# Substitutions in a nanobody against the phosphocarrier protein HPr

The target was the phosphocarrier protein HPr from Bacillota.

Target sequence: MIEKKFVLETEEGLHARPASMLAKATMKYKCNIKLYKGSDKTNVYQPKSILSLMSVGAGKGELLTFVTDGDDEGEAMASIAGLFTSNFKG

Starting nanobody, numbered sequentially rather than by an antibody scheme: EVQLVESGGGLVQPGGSLRLSCTTSTSGSIIFYVGWYRQAPGKQRELVASIFSDGEIDYADSMKGRFTISRDNARNTVFLEMNNLTTEDTAVYYCNADAESPDSLFQSYWGQGTQVTVSS

Backbone model:
């Protein structure tokens, strides 16, 4: 199990384009992937679902916590980190 | 469910132009992304251009300035206009849509492809 936090820097927040990119990247992996808003684990979001990602309501500057758990958890987290590092630039 | 139909391919001379169409139909799904990809013989399928449901557009670096993606919502159609074509653009062009419904996760849908041949 891997847990990492990222700051969302997109001007549009977690809208259709970043959400689509994140879902497309995470769907390649078999591990379980969860998203939380900051450190608040009351609501669990599904990074493999565009609708779930858009329901987060995250804006620029939001801290997002990802958890990957399974055989390919390392590769999944690396892909997620890459998107944030590039600021979802295509 | 999403179904995609590509059209507009054909034979064109170098320097010529083509307009590809991808018409989508849905049953219970919401489309968030439509992309055009191409695959030349013996090569990997590569992204050409894409459009997201919020209207944002991406182009592959090698396609900048020659290809234009656009959308006609009234006809549920995404277009790829290809200008100044060269023999290196010869490939099967595929439409790809990413969609999901409230009851399912993300799914990726592909058309059967349309052949573009650039030859003198």
């Amino acid at each position: 199990m891997i847990e990492k936090k990222f700051v969302l820097e997109t001007e549009e927040g977690l809208h259709a384009r970043p959400a689509s990119m994140l879902a497309k990247a995470t769907m390649k992996y078999k591990c379980n992937i969860k998203l939380y808003k900051g450190s608040d684990k009351t609501n669990v979001y599904q990074p493999k679902s565009i609708l779930s990602l858009m329901s987060v309501g995250a804006g620029k500057g939001e801290l997002l916590t990802f958890v990957t758990d399974g055989d390919d958890e390392g590769e999944a987290m690396a892909s997620i980190a890459g998107l944030f590092t590039s600021n979802f630039k295509g | 469910e999403v179904q995609l139909v590509e059209s507009g391919g054909g034979l064109v001379q170098p320097g010529g132009s083509l307009r590809l169409s991808c018409t989508t139909s849905t049953s219970g799904s919401i489309i968030f992304y439509v992309g055009w990809y191409r695959q030349a013989p013996g090569k990997q399928r590569e992204l050409v251009a894409s459009i997201f449901s919020d209207g944002e557009i991406d182009y592959a670096d090698s396609m900048k300035g020659r290809f234009t993606i656009s959308r006609d919502n009234a006809r549920n159609t995404v277009f790829l206009e290809m200008n100044n074509l060269t023999t290196e653009d010869t490939a099967v062009y595929y439409c790809n849509a990413d969609a999901e419904s409230p009851d399912s996760l993300f799914q990726s849908y592909w058309g059967q492809g349309t052949q573009v041949t650039v030859s003198s």

All structures and binding effects described here were predicted by computation, not measured in a laboratory.

## Step 1: Glutamate 56 to methionine and phenylalanine 106 to methionine

With both substitutions included, the binder was predicted to underperform the starting design, which remained the baseline.

The binder's Glu56, in CDR2, had rested against target Arg17, close to the like charge of target Glu12. Its Phe106, in CDR3, had lain against target Lys24, Met27 and Ile50. The variant could not be placed reliably on HPr, so there were no new contacts to inspect, and either substitution could have been responsible.

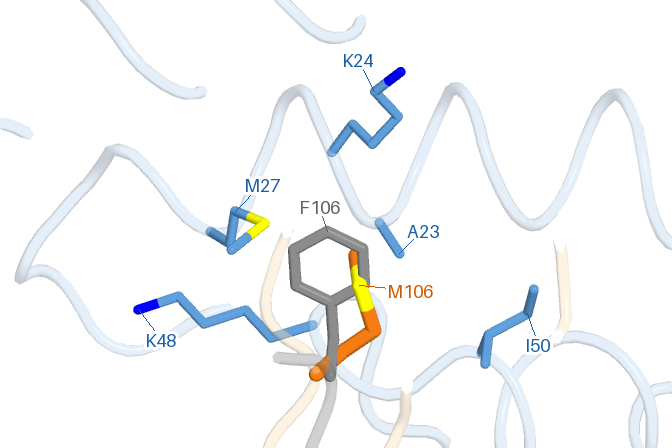
Phenylalanine 106 to methionine, with the old side chain in gray, the new one in orange, and target Ala23, Lys24, Met27, Lys48 and Ile50 in blue. Dashes in these pictures mark polar contacts in a single prediction; only those that persist from model to model count as bonds in the text.

## Step 2: Proline 102 to leucine and phenylalanine 106 to methionine

As a result of these two CDR3 substitutions, predicted affinity was gained, and both entered the baseline.

Met106 kept the phenylalanine's three target partners, added Ala23, and formed a backbone-to-backbone hydrogen bond with target Lys48. The binder's neighboring Leu105 also came to rest on Lys48. Leu102, like the proline before it, only grazed target Leu51. A flexible methionine may have let the loop settle closer, but removing a proline also frees the backbone, and this step could not separate the two effects.

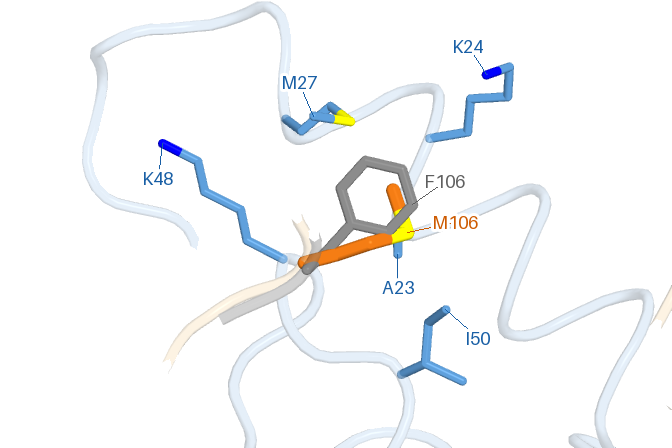
Phenylalanine 106 to methionine, beside target Ala23, Lys24, Met27, Lys48 and Ile50.

## Step 3: Tyrosine 33 to phenylalanine and phenylalanine 52 to leucine

The prediction marked this pair as strongly affinity-reducing, and neither substitution was kept.

In the baseline, Tyr33 of CDR1 leaned on target Lys24, while Phe52 of CDR2 covered Arg17, Ser20 and Met21 on a target helix. The variant had no dependable bound arrangement. It had lost a hydroxyl at one position and an aromatic ring at the other, so the cost could not be assigned to either alone.

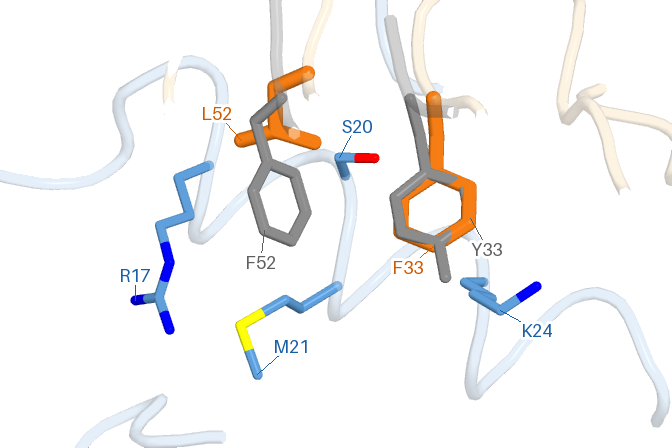
Phenylalanine 52 to leucine and tyrosine 33 to phenylalanine, with target Arg17, Ser20, Met21 and Lys24.

## Step 4: Phenylalanine 52 to isoleucine

Judged against the baseline, isoleucine at position 52 conferred greatly diminished predicted binding and was dropped.

The model no longer settled on a complex in which the contacts with target Arg17, Ser20 and Met21 could be checked. Isoleucine is hydrophobic too, so that property alone was apparently insufficient. A flat ring can probably spread across this helix surface in a way that a shorter, branched side chain cannot.

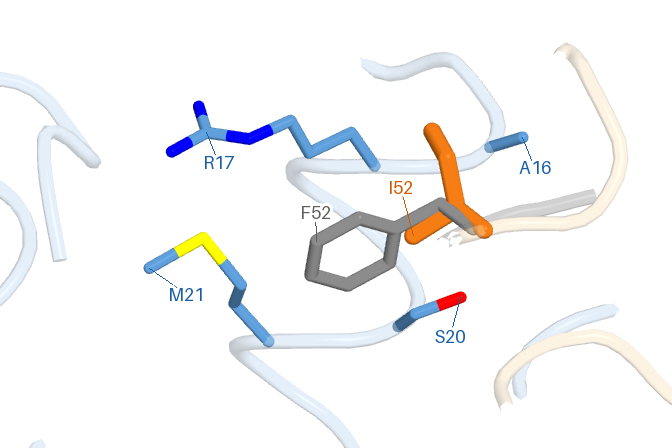
Phenylalanine 52 to isoleucine, with the variant laid onto the earlier design's pose beside target Ala16, Arg17, Ser20 and Met21.

## Step 5: Aspartate 98 to asparagine

Computed affinity following this substitution turned out far lower, so the baseline kept its aspartate.

Asp98, in CDR3, had sat against target Lys24 and formed a salt bridge with it. Asparagine has nearly the same size and shape but no charge, which made this an informative comparison. The variant's lack of a reliable binding mode suggested that the charge pairing mattered, and that a neutral amide could not stand in for it.

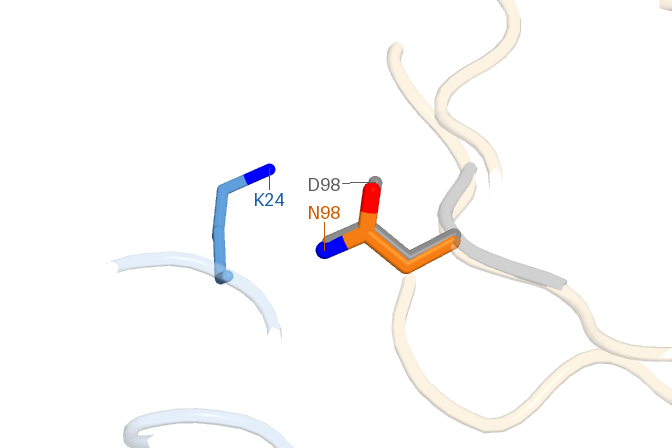
Aspartate 98 to asparagine, with the variant laid onto the earlier design's pose beside target Lys24.

## Step 6: Serine 53 to glycine

When the binder acquired glycine at position 53, the modelled complex was about as stable as before, and the baseline did not change.

Ser53, in CDR2, had only brushed target Ala16, and glycine made no consistent contact with HPr. The serine side chain therefore seemed to contribute little.

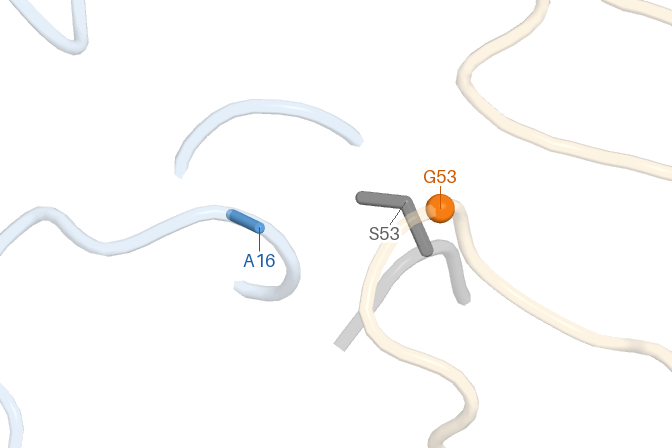
Serine 53 to glycine, near target Ala16.

## Step 7: Serine 53 to isoleucine

With isoleucine included at position 53, the binder was expected to outbind the baseline, and the substitution was carried forward.

Ile53 made the same marginal contact with target Ala16 as serine had, so the contacts did not explain the gain. One possibility was that a beta-branched side chain steadied CDR2 beside the binder's Phe52.

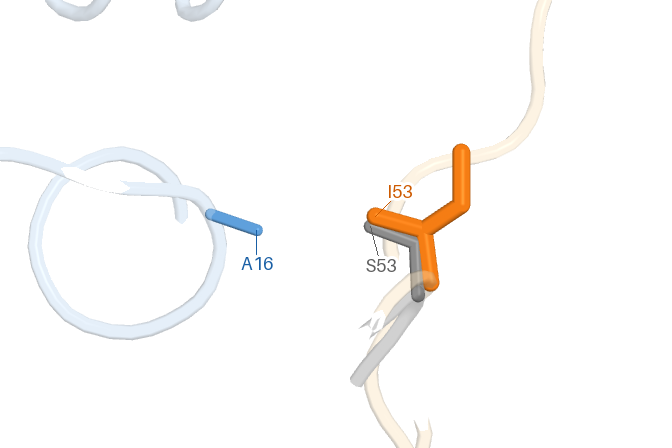
Serine 53 to isoleucine, near target Ala16.

## Step 8: Glutamate 100 to glycine

As a result of this substitution, much of the predicted affinity was lost, and the baseline stood.

Glu100, in CDR3, had fitted against target Ser49, Ile50 and Leu51, hydrogen bonding to Ser49 and to the backbone of the other two. Those two residues begin a helix, where exposed backbone NH groups typically welcome a carboxylate. Glycine has no side chain to offer them, which probably explained why the variant found no well-defined position on the target.

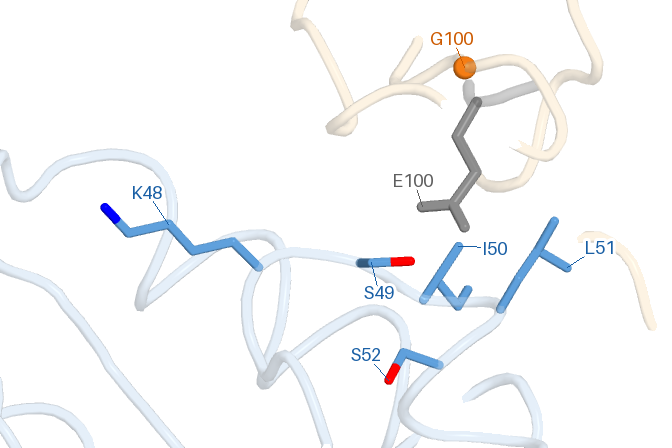
Glutamate 100 to glycine, with target Lys48, Ser49, Ile50, Leu51 and Ser52.

## Step 9: Phenylalanine 52 to alanine

The computed verdict on alanine at position 52 was strongly affinity-reducing, and it was not retained.

Alanine cut the side chain back to a methyl group, removing the ring that had covered target Arg17, Ser20 and Met21. No trustworthy complex emerged. Together with the isoleucine result, this pointed to the ring as a major support of the interface.

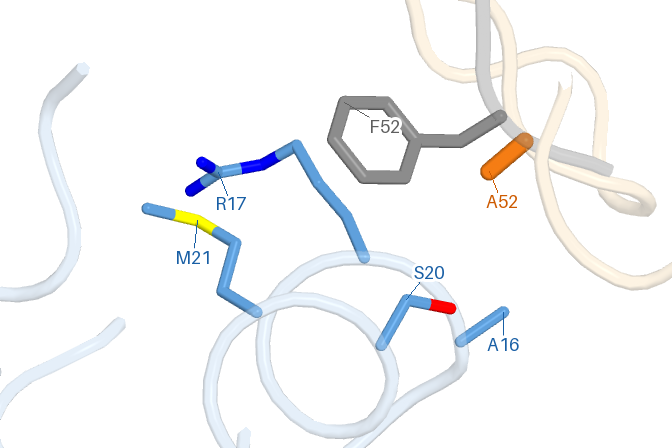
Phenylalanine 52 to alanine, with target Ala16, Arg17, Ser20 and Met21.

## Step 10: Glutamate 100 to lysine

Compared with the baseline, lysine at position 100 conferred much weaker modelled binding, so glutamate stayed.

The glutamate's hydrogen bonds to target Ser49, Ile50 and Leu51 gave way to an uncertain placement of the whole binder. Lysine is long, but it is positive and donates hydrogen bonds rather than accepting them. Since glycine had also fared badly, the site appeared to need an acceptor, probably a negatively charged one.

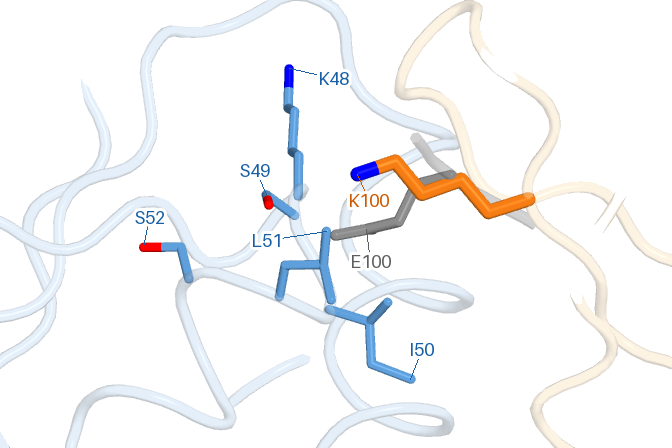
Glutamate 100 to lysine, with target Lys48, Ser49, Ile50, Leu51 and Ser52.

## Step 11: Leucine 105 to arginine

Predicted affinity following this CDR3 substitution came out far lower, and the baseline was unchanged.

Leu105 had rested on target Lys48 and Ser49, whereas arginine held no lasting contact. The effects spread further: the binder's Tyr33 and Asp98 lost their packing against target Lys24, and its Met106 lost the backbone hydrogen bond to target Lys48. A positive charge beside Lys48 may have been repelled, shifting the loop and its neighbors.

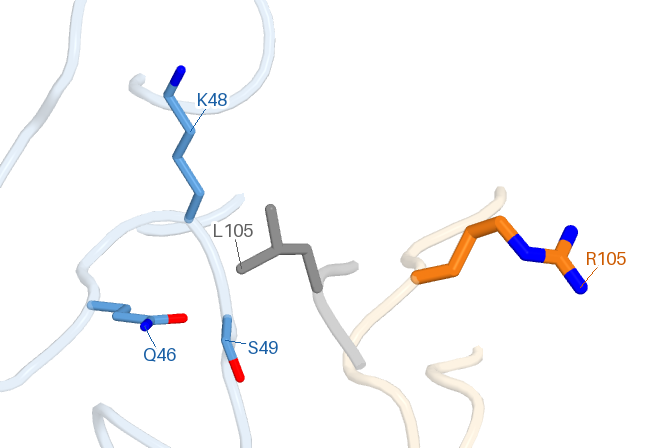
Leucine 105 to arginine, with target Gln46, Lys48 and Ser49.

## Step 12: Phenylalanine 32 to glutamine

Once the binder acquired glutamine at position 32, the complex was predicted to be far less stable, and the variant was set aside.

Phe32, in CDR1, had pressed against target Ile50 and Leu51, while the glutamine variant could not be positioned with any certainty. Both target side chains are purely hydrocarbon, so a polar amide would presumably give up its contact with water and receive no hydrogen bonds from them in return.

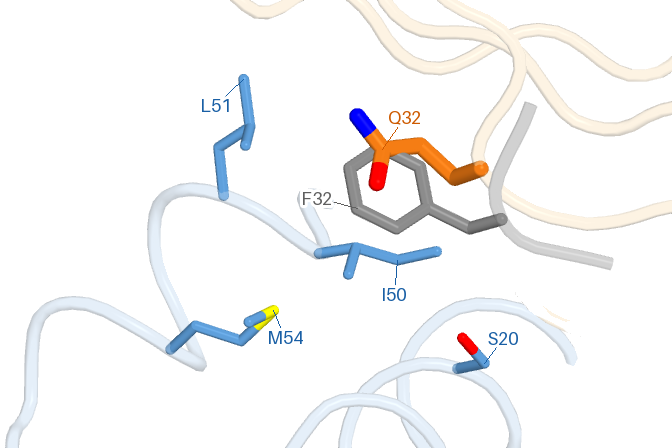
Phenylalanine 32 to glutamine, with target Ser20, Ile50, Leu51 and Met54.

## Step 13: Phenylalanine 32 to tyrosine

As long as it carried tyrosine at position 32, the binder was expected to fall far short of the baseline, so phenylalanine remained.

Tyr32 still met target Ile50 but no longer packed against Leu51. The only chemical difference was a hydroxyl, which may have been too polar or too bulky for this spot. Read alongside the glutamine result, the outcome suggested a preference for a wholly nonpolar side chain.

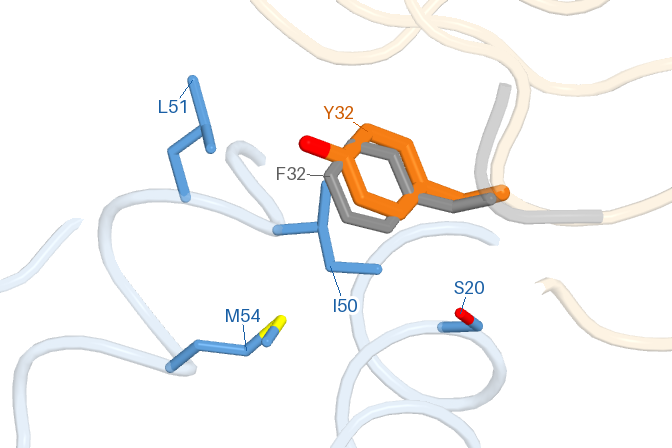
Phenylalanine 32 to tyrosine, with target Ser20, Ile50, Leu51 and Met54.

## Step 14: Methionine 106 to phenylalanine

This return to the starting residue was predicted to be strongly affinity-reducing, and methionine was kept.

Phenylalanine reached the same target residues, Ala23, Lys24, Met27 and Ile50, but the backbone hydrogen bond with target Lys48 disappeared. Binder Tyr33 also came away from target Lys24, and binder Ser108 from target Met27. The rigid ring probably kept its surroundings from seating fully. This step isolated one half of step 2, supporting Met106 in the current baseline while leaving the contribution of Leu102 unknown.

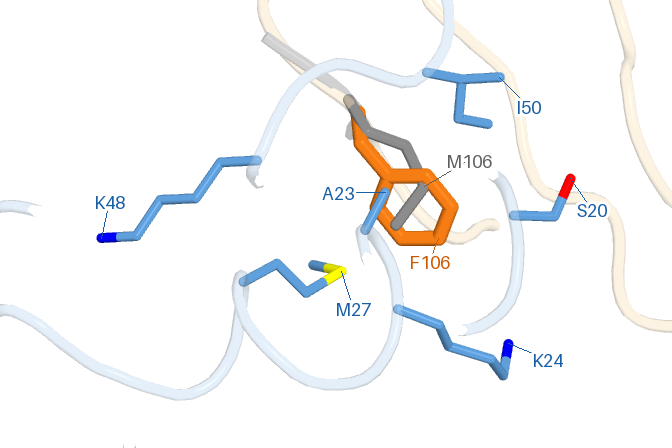
Methionine 106 to phenylalanine, with target Ser20, Ala23, Lys24, Met27, Lys48 and Ile50.

## Step 15: Methionine 106 to isoleucine

Judged against the baseline, isoleucine at position 106 conferred sharply diminished computed binding and was discarded.

Methionine had nestled among target Ala23, Lys24, Met27 and Ile50 while its backbone bonded to Lys48. Isoleucine yielded no credible bound structure. With both a ring and a branched chain disfavored, the site seemed to suit a slender, flexible hydrophobic residue.

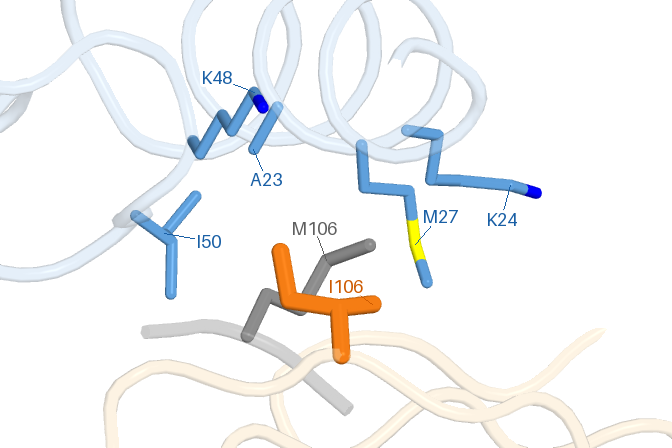
Methionine 106 to isoleucine, with target Ala23, Lys24, Met27, Lys48 and Ile50.

## Step 16: Phenylalanine 52 to tyrosine

Predicted affinity following this substitution turned out higher, and Tyr52 joined the baseline.

Tyrosine preserved the ring and covered the same target residues, Arg17, Ser20 and Met21. No new contact accounted for the gain. The hydroxyl may have suited this partly polar surface, in contrast to the nonpolar patch facing binder position 32.

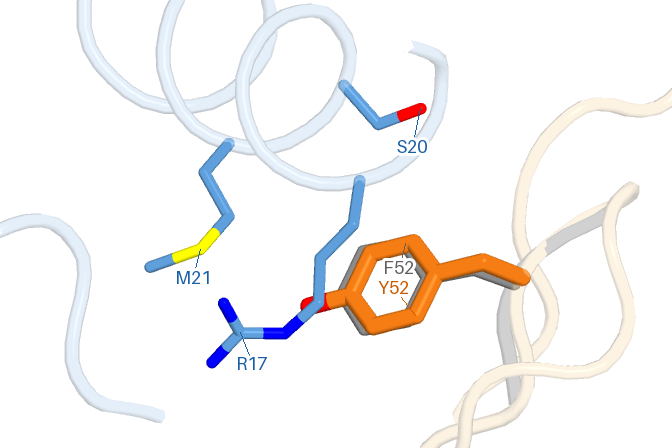
Phenylalanine 52 to tyrosine, with target Arg17, Ser20 and Met21.

## The resulting design

The best design carried four substitutions: phenylalanine 52 to tyrosine, serine 53 to isoleucine, proline 102 to leucine and phenylalanine 106 to methionine. It was predicted to bind far better than the starting nanobody, and its interface was modelled with confidence.

Final sequence: EVQLVESGGGLVQPGGSLRLSCTTSTSGSIIFYVGWYRQAPGKQRELVASIYIDGEIDYADSMKGRFTISRDNARNTVFLEMNNLTTEDTAVYYCNADAESLDSLMQSYWGQGTQVTVSS

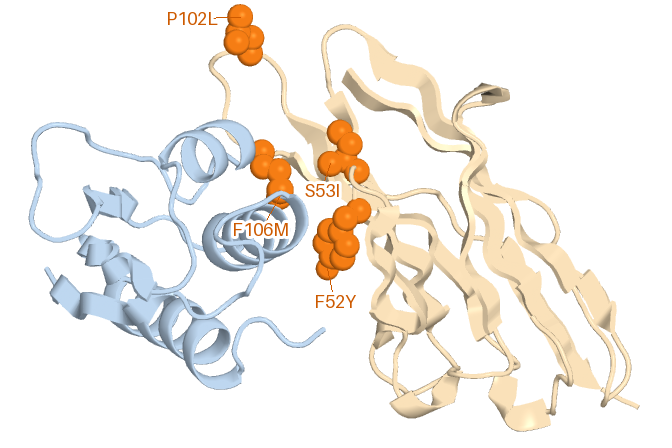
The whole final complex, with the target in pale blue, the binder in pale orange, and the side chains that differ from the start as orange spheres.

## What HPr wants from a binder

The predictions favored three distinct kinds of packing residue on the binder. Position 52 needed an aromatic ring, preferably tyrosine, over target Arg17, Ser20 and Met21. Position 32 did best with nonpolar phenylalanine against target Ile50 and Leu51. Position 106 preferred flexible methionine among target Ala23, Lys24, Met27 and Ile50, with its backbone bonded to target Lys48 and binder Leu105 alongside.

They also favored two acidic anchors: Asp98 paired with target Lys24, and Glu100 hydrogen bonded to target Ser49 and the backbone of Ile50 and Leu51. The binder's Glu56 and Asp58 formed salt bridges with target Arg17 in the final model, though neither was tested alone. Isoleucine was preferred at position 53, for reasons the contacts left open.

The changes to avoid, according to these predictions, were removing or reversing either anchor's charge, losing the ring at 52, adding polarity at 32, placing arginine at 105, and putting a rigid or branched side chain at 106.